Antibody variants against ribosomal protein eL22

The target is eL22, a protein of the eukaryotic large ribosomal subunit. Its site spans loops, helices and strands, mixing hydrophobic and charged side chains.

Target sequence: MSRGGSAGPAGAKGGKKKGATTFTIDCSKPVEDKIMDIASLEKFLQERIKVAGGKPGALGDAVTVSRDKNKITVTSEGPFSKRYLKYLTKKYLKKHNVRDWLRVIASNKERNVYELRYFNIAEKEGEEEE

Starting antibody Fv: VH: QVQLVQSGAEVKKPGASVKVSCKASGYTFTNSLIHWVRQAPGQGLEWIGYIIVYKGRAYYNQKFKNRVTMTRDTSTSTAYMELSRLRSEDTAVYYCARSSLHSILSIIRIDIWGQGTTLTVSS VL: DIQMTQSPSSLSASVGDRVTITCKASQSNSYFLLSRLNWYQQKPGKAPKLLIYAASSLQSGVPSRFSGSGSGTDFTLTISPVQAEDFATYYCQQASLTHYTFGAGTKLELK

Backbone model:
């Protein structure tokens, strides 16, 4: 998790970095339904992401994995592909044998966002049949 | 009315197989999971597995994985459980039961149960 | 597999009493362990009947004297006040998306 509370005033030197890219995995549906522990996915990504030339989980300052409520945020200072994030997220779902139930879907609304959605059978959260 | 109706009682010898049927009516069969749950005399409920009806994919309790097969026939709205290499400890009532696929909350609950099928395994 | 510890194994009560049955789930691979537990009632010779789903939601047609609570690994079924028709065996059931496990049962008997 990155701390936003220490954001300093705008620096006289124009100190904002450029080129950092943020990707999001929106887990709202399974987390709100109490199907999924989001901290588990956060930990999995922290342990498995490879930065160029490094071992899995050796993120240094190049990649930050954090969570914000029901979303996982991956921020990269260098090259990092959205498809690599999808691959790892699918690997997580396969590890837990839930691929028949949950899919990793690119958001129609936001470019760098994946959603975890139920496969063909749960279109609306919390609604009961009767 | 939503219901599951199971085949009748079975008496088998050790080493044989049994195939129990479960006919669904009153709802869209393919929009459901069918669970199989057994209960030995005087004992609690033991989950055997379920089948995702539209996919035909089954998930089994590991205890039974090598001896159980779950199938279905969507044209007759009927689910089946076959248990092989029967032993005396397989003597139990076998229930089929439904979870609806309409929502995540319906998936996590087993809301409709069949009447049970008594299996007796004795020499 | 998820293991469920249901207690007590049996319980005696009078009509009008408040009774509490507990269910504790072991930590399994926890990551898709539903914190939403279901409760069933079973009378001799009958199939189980769903009472409570998702820890606290009352199934249609079930009297409001039944209530459920809890989250994570610790769950409670409460019956208040107990009625004559409530003497039965009660099972908790926890699910992941691919694994379902029942507790061993609690027999509620007339004192």

The binding outcomes rest on assessments of predicted structures, so both structures and outcomes are computed rather than measured. Numbering is sequential along each chain, and residues without a heavy-chain or light-chain label belong to the target. The starting antibody is the first working design and stays so until a variant replaces it.

1. Heavy-chain histidine 102, which rests against Glu129, is swapped to arginine. The swap is predicted to be neutral for binding. The arginine finds no lasting partner, suggesting that the original contact is dispensable.

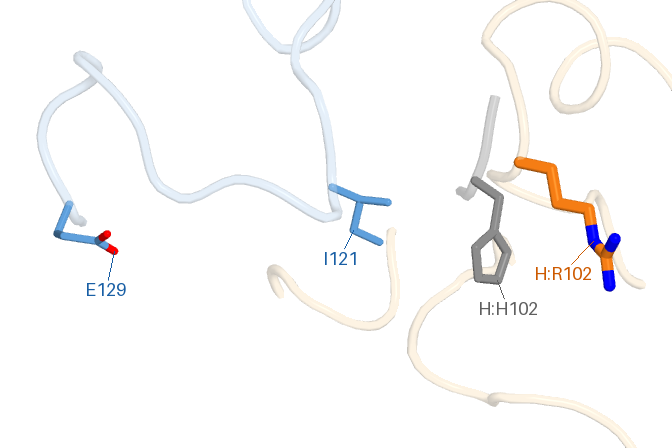
Heavy-chain histidine 102 to arginine, with the old side chain gray, the new one orange, and target Ile121 and Glu129 blue. Here and below, any dashes link polar atoms that lie close in one sampled model; a bond that most other predictions lack is treated as absent in the text.

2. This variant changes heavy-chain serine 100 to glycine, leucine 105 to isoleucine and serine 106 to arginine. The first serine hydrogen-bonds to Glu129, the second grazes it, and the leucine has no stable contact. Relative to the working design, the modelled interaction is weaker. No reliable binding geometry emerges, and no single swap can be blamed.

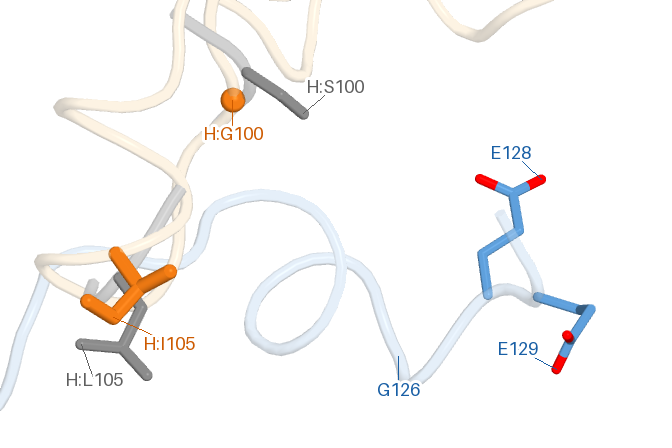
Heavy-chain leucine 105 to isoleucine and serine 100 to glycine, with Gly126, Glu128 and Glu129.

3. Light-chain phenylalanine 32, nestled among Ile35, Met36, Tyr92, His96, Val98 and Leu102, is swapped to lysine. This is expected to weaken binding. The antibody's placement becomes uncertain, probably because this largely hydrophobic pocket accommodates a charge poorly.

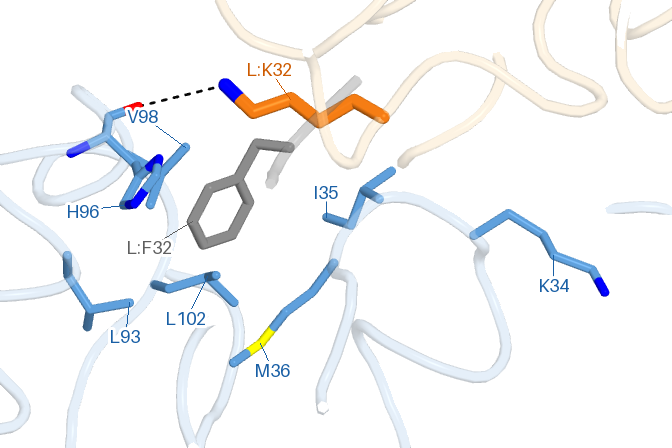
Light-chain phenylalanine 32 to lysine, with Ile35, Met36, His96, Val98 and Leu102.

4. Heavy-chain arginine 109, which brushes Glu129, is swapped to lysine. The prediction is a loss for binding. Lysine keeps the charge but holds no contact, perhaps because its reach is shorter, though so faint a contact explains little.

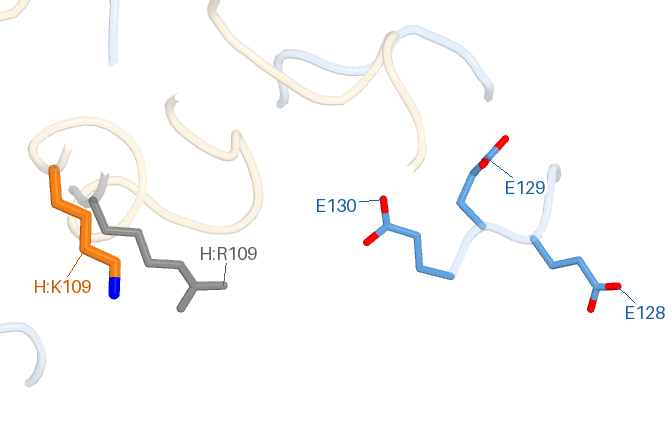
Heavy-chain arginine 109 to lysine, with Glu128, Glu129 and Glu130.

5. Heavy-chain serine 103, in marginal contact with Ile121, is swapped to aspartate. The computed interaction is weaker than the working design's. No dependable structure results, but a negative charge may be unwelcome near Ile121 and the target's acidic tail.

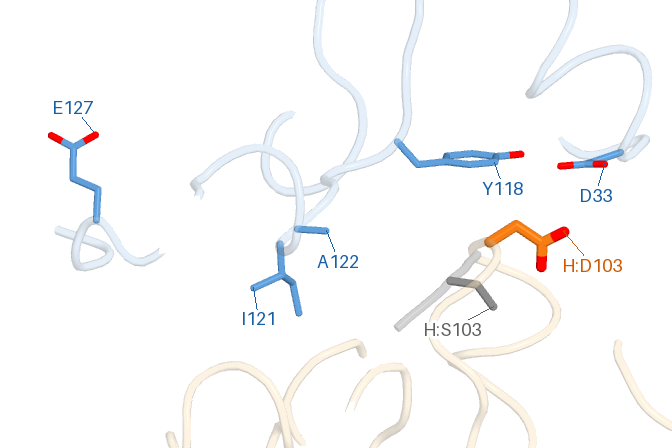
Heavy-chain serine 103 to aspartate, with Asp33, Tyr118, Ile121 and Glu127.

6. Heavy-chain histidine 102 to arginine is paired with heavy-chain isoleucine 107 to leucine. The histidine touches Glu129, and the isoleucine touches Trp101 and Ile121. The pair is expected to leave binding as is. Arginine forms a salt bridge with Glu129, while leucine retains only Trp101, so gains and losses may cancel.

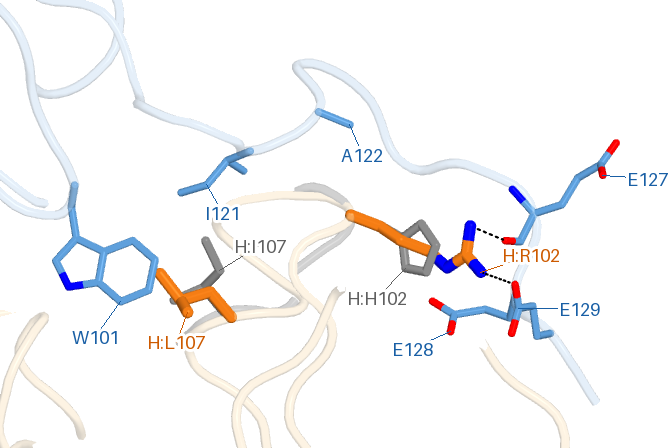
Heavy-chain histidine 102 to arginine and isoleucine 107 to leucine, with Trp101, Ile121 and Glu129.

7. Heavy-chain arginine 57, salt-bridged to Asp100, is swapped to tryptophan. This counts as a loss for predicted binding. The complex cannot be modelled with confidence, plausibly because a bulky neutral ring cannot replace the charge pairing.

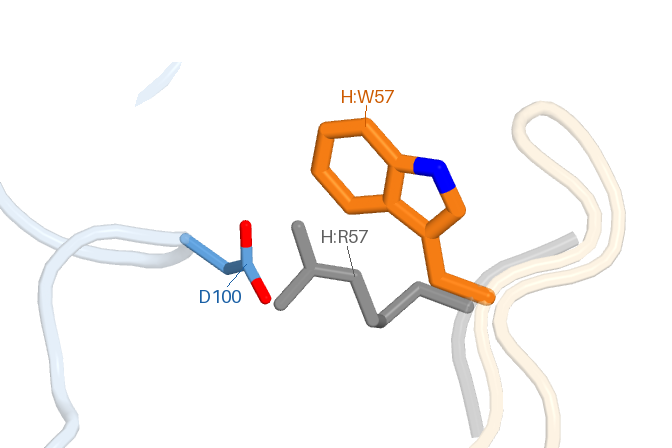
Heavy-chain arginine 57 to tryptophan, overlaid on the earlier design's pose, with Asp100.

8. Heavy-chain tyrosine 59, which lies against Asp100 and hydrogen-bonds to it, is swapped to arginine. Against the working design, the predicted interaction is weaker. The binding mode is unresolved, and a ring's shape may matter more here than a complementary charge.

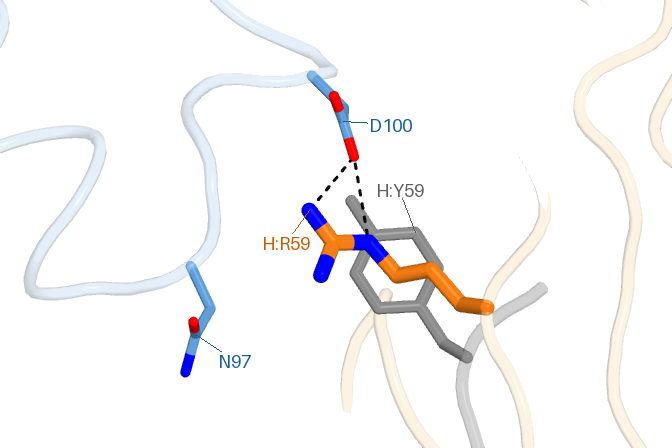
Heavy-chain tyrosine 59 to arginine, with Asn97 and Asp100.

9. Heavy-chain isoleucine 108, which has no consistent target contact, is swapped to phenylalanine. This is expected to improve binding, and the variant becomes the working design. The larger ring reaches Ile35, probably burying more hydrophobic surface, and heavy-chain Tyr59 gains contact with Asn97.

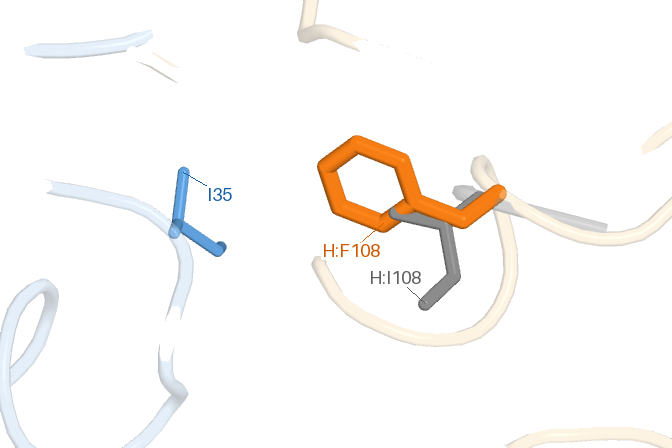
Heavy-chain isoleucine 108 to phenylalanine, with Ile35.

10. Light-chain serine 35, which shares a backbone hydrogen bond with Lys34, is swapped to tryptophan. The swap rates as neutral for modelled binding. Tryptophan makes no lasting contact, but neighbouring residues rearrange their backbone bonds to the target and add one to Ile35, which may compensate.

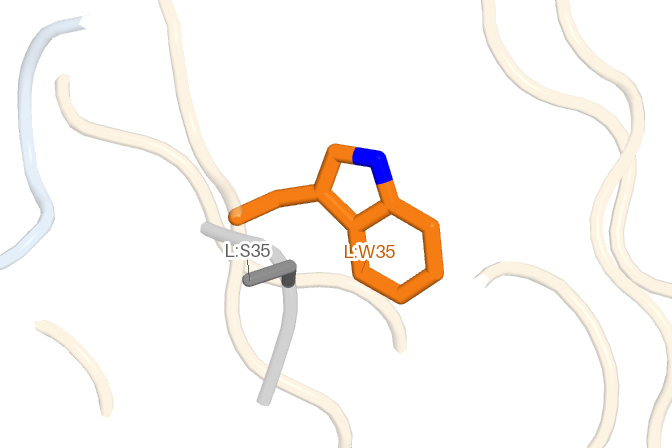
Light-chain serine 35 to tryptophan, with the old binder overlaid on the new pose and no target residue near enough to draw.

11. Heavy-chain isoleucine 107 to glutamine accompanies light-chain leucine 34 to isoleucine. The old residues touch Trp101 and Ile35, respectively. Relative to the working design, the computed interaction is far weaker. No trustworthy arrangement emerges. Either a polar amide beside Trp101 or altered branching beside Ile35 could be responsible.

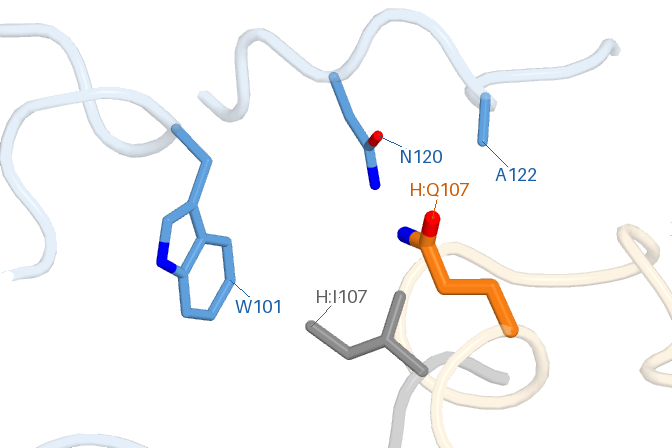
Heavy-chain isoleucine 107 to glutamine, with Trp101, Asn120 and Ala122.

12. This variant changes heavy-chain tyrosine 59 to histidine and serine 100 to glutamine. The tyrosine touches Asn97 and hydrogen-bonds to Asp100, while the serine now only skims Glu129. The pair is expected to improve binding, and both swaps are carried forward. Histidine hydrogen-bonds to both Asn97 and Asp100, glutamine has no regular partner, and heavy-chain Lys55 gains a bond to the Asp100 backbone. The richer polar network may explain the gain, although neither swap is tested alone.

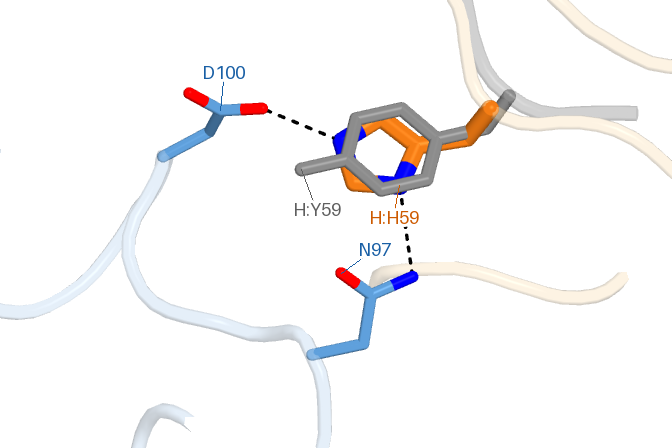
Heavy-chain tyrosine 59 to histidine, with Asn97 and Asp100.

13. Heavy-chain tyrosine 54 to phenylalanine joins light-chain leucine 34 to tyrosine and light-chain arginine 36 to tyrosine. The old tyrosine has no stable contact, the leucine meets Ile35, and the arginine grazes Asp33. The combination is a predicted win for binding and becomes the working design. Heavy-chain Phe54 and Lys55 settle against Phe119, light-chain Tyr34 covers Lys34 and Ile35, and light-chain Tyr36 brushes Lys34. Broader aromatic packing probably helps, but the credit cannot be divided.

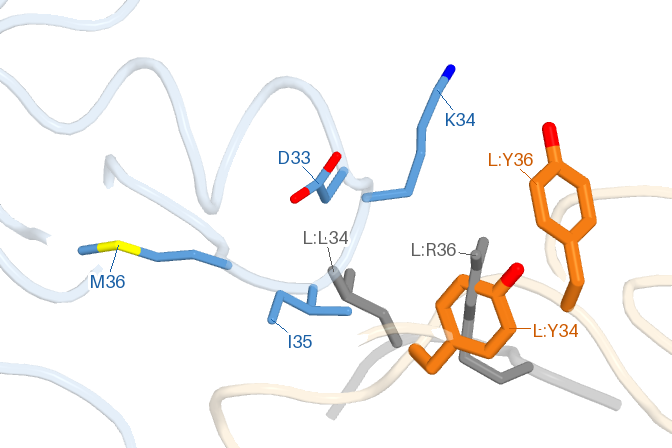
Light-chain leucine 34 to tyrosine and arginine 36 to tyrosine, with Asp33, Lys34 and Ile35.

14. The swaps are heavy-chain leucine 33 to histidine, heavy-chain isoleucine 52 to phenylalanine and light-chain tyrosine 36 to histidine. Both heavy-chain residues flank Trp101, the isoleucine also meets Asp100, and the tyrosine skims Lys34. The modelled interaction is far weaker than the working design's. Heavy-chain His33 keeps Trp101 and light-chain His36 bonds to the Asp33 backbone, but the antibody shifts. Heavy-chain Phe52 moves to Asn120, and heavy-chain Lys55 loses Asp100 and Phe119. Crowding near Trp101 is a possible cause.

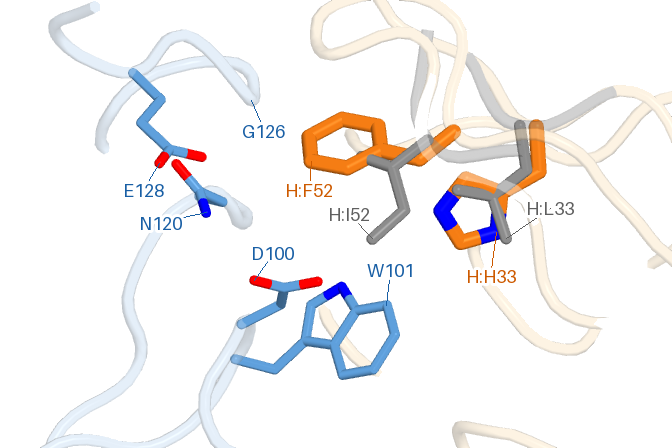
Heavy-chain isoleucine 52 to phenylalanine and leucine 33 to histidine, with Asp100, Trp101 and Asn120.

15. Light-chain tyrosine 34, lying across Lys34 and Ile35, is swapped to phenylalanine. Binding is expected to stay about the same. Both contacts persist, suggesting that the hydroxyl adds little.

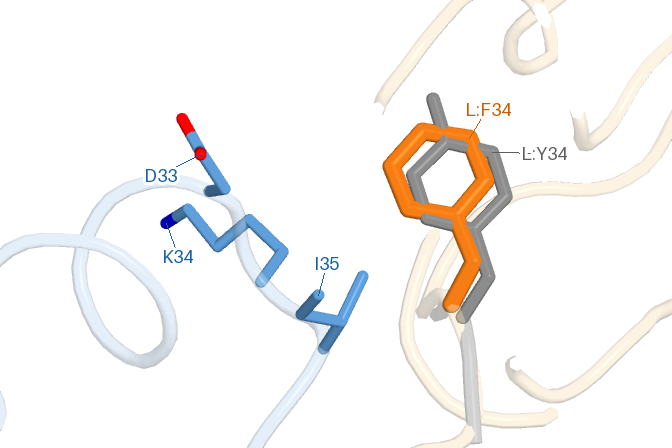
Light-chain tyrosine 34 to phenylalanine, with Asp33, Lys34 and Ile35.

16. This variant changes heavy-chain isoleucine 52 to phenylalanine, leucine 105 to isoleucine and phenylalanine 108 to tyrosine. Beforehand, the first touches Asp100 and Trp101, the second Asp33, and the third Ile35. The set is a large loss for predicted binding. In a shifted complex, the new phenylalanine meets Phe119, the isoleucine loses contact, and the tyrosine scarcely reaches Ile35. Hydrogen bonds to Asn97 and the Asp100 backbone also disappear. The parallel with variant 14 implicates bulk at heavy-chain position 52 without isolating it.

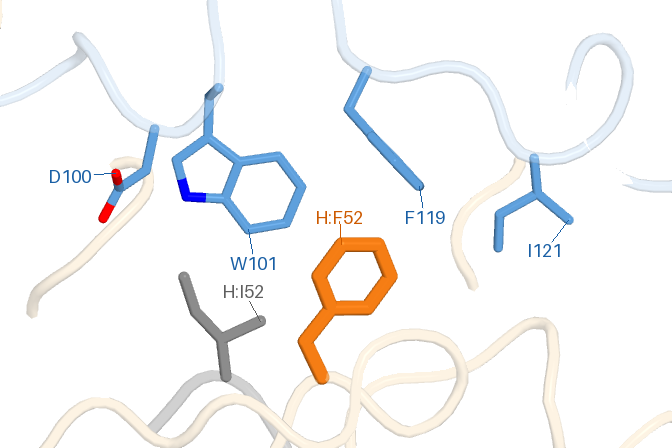
Heavy-chain isoleucine 52 to phenylalanine, with Asp100, Trp101 and Phe119.

17. Heavy-chain lysine 55 to glutamine is paired with light-chain serine 35 to aspartate. The lysine salt-bridges and hydrogen-bonds to Asp100 and touches Phe119, while the serine bonds to the Lys34 backbone. Relative to the working design, the predicted interaction is neither stronger nor weaker. Glutamine hydrogen-bonds to Asn120, aspartate keeps a backbone bond to Lys34, and heavy-chain Leu101 gains one to Ala122, perhaps offsetting the lost salt bridge.

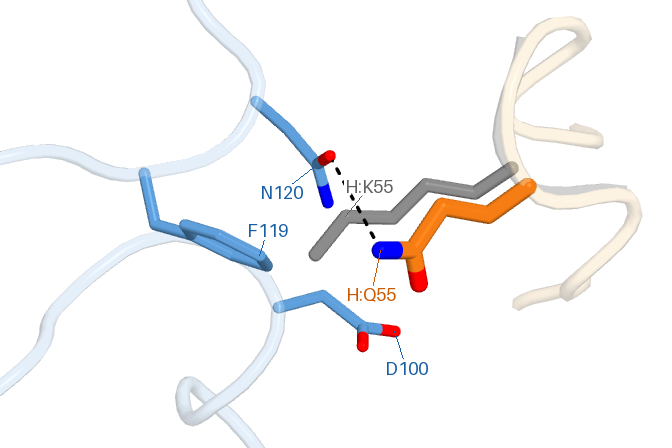
Heavy-chain lysine 55 to glutamine, with Asp100, Phe119 and Asn120.

The best design overall is variant 13, which also carries the swaps of variants 9 and 12. Its interface is confidently modelled, and it is predicted to bind far better than the starting antibody.

Final sequence: VH: QVQLVQSGAEVKKPGASVKVSCKASGYTFTNSLIHWVRQAPGQGLEWIGYIIVFKGRAHYNQKFKNRVTMTRDTSTSTAYMELSRLRSEDTAVYYCARSQLHSILSIFRIDIWGQGTTLTVSS VL: DIQMTQSPSSLSASVGDRVTITCKASQSNSYFLYSYLNWYQQKPGKAPKLLIYAASSLQSGVPSRFSGSGSGTDFTLTISPVQAEDFATYYCQQASLTHYTFGAGTKLELK

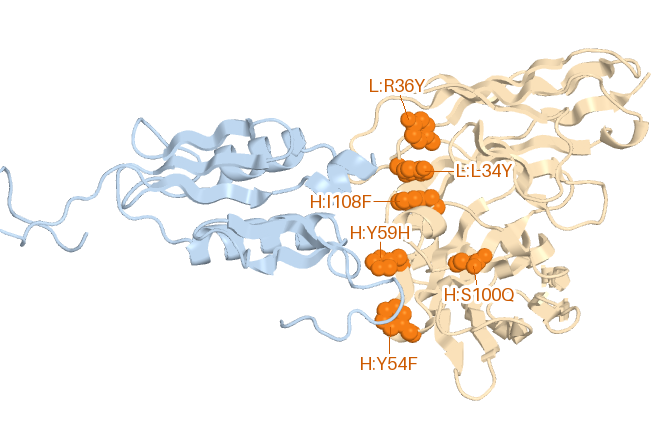
The final complex, with the target pale blue, the binder pale orange, and side chains that differ from the start as orange spheres.

The predictions favor hydrophobic cover for Trp101, supplied by heavy-chain Leu33, Tyr50, Ile52, Leu101, Ile104 and Ile107 and by light-chain Leu97. They also favor aromatic rings at light-chain position 32 in the pocket by Val98, at heavy-chain 108 and light-chain 34 against Ile35, and possibly at heavy-chain 54 against Phe119. Asp100 is best served by a salt bridge from heavy-chain Arg57 and a hydrogen-bonding ring at heavy-chain 59, where histidine also bonds to Asn97.

The predictions disfavor lysine at light-chain 32 or heavy-chain 109 and, in the heavy chain, tryptophan at 57, arginine at 59 and aspartate at 103. Less certainly, because the evidence comes from combined swaps, they argue against a bulky ring at heavy-chain 52 or a polar side chain at heavy-chain 107.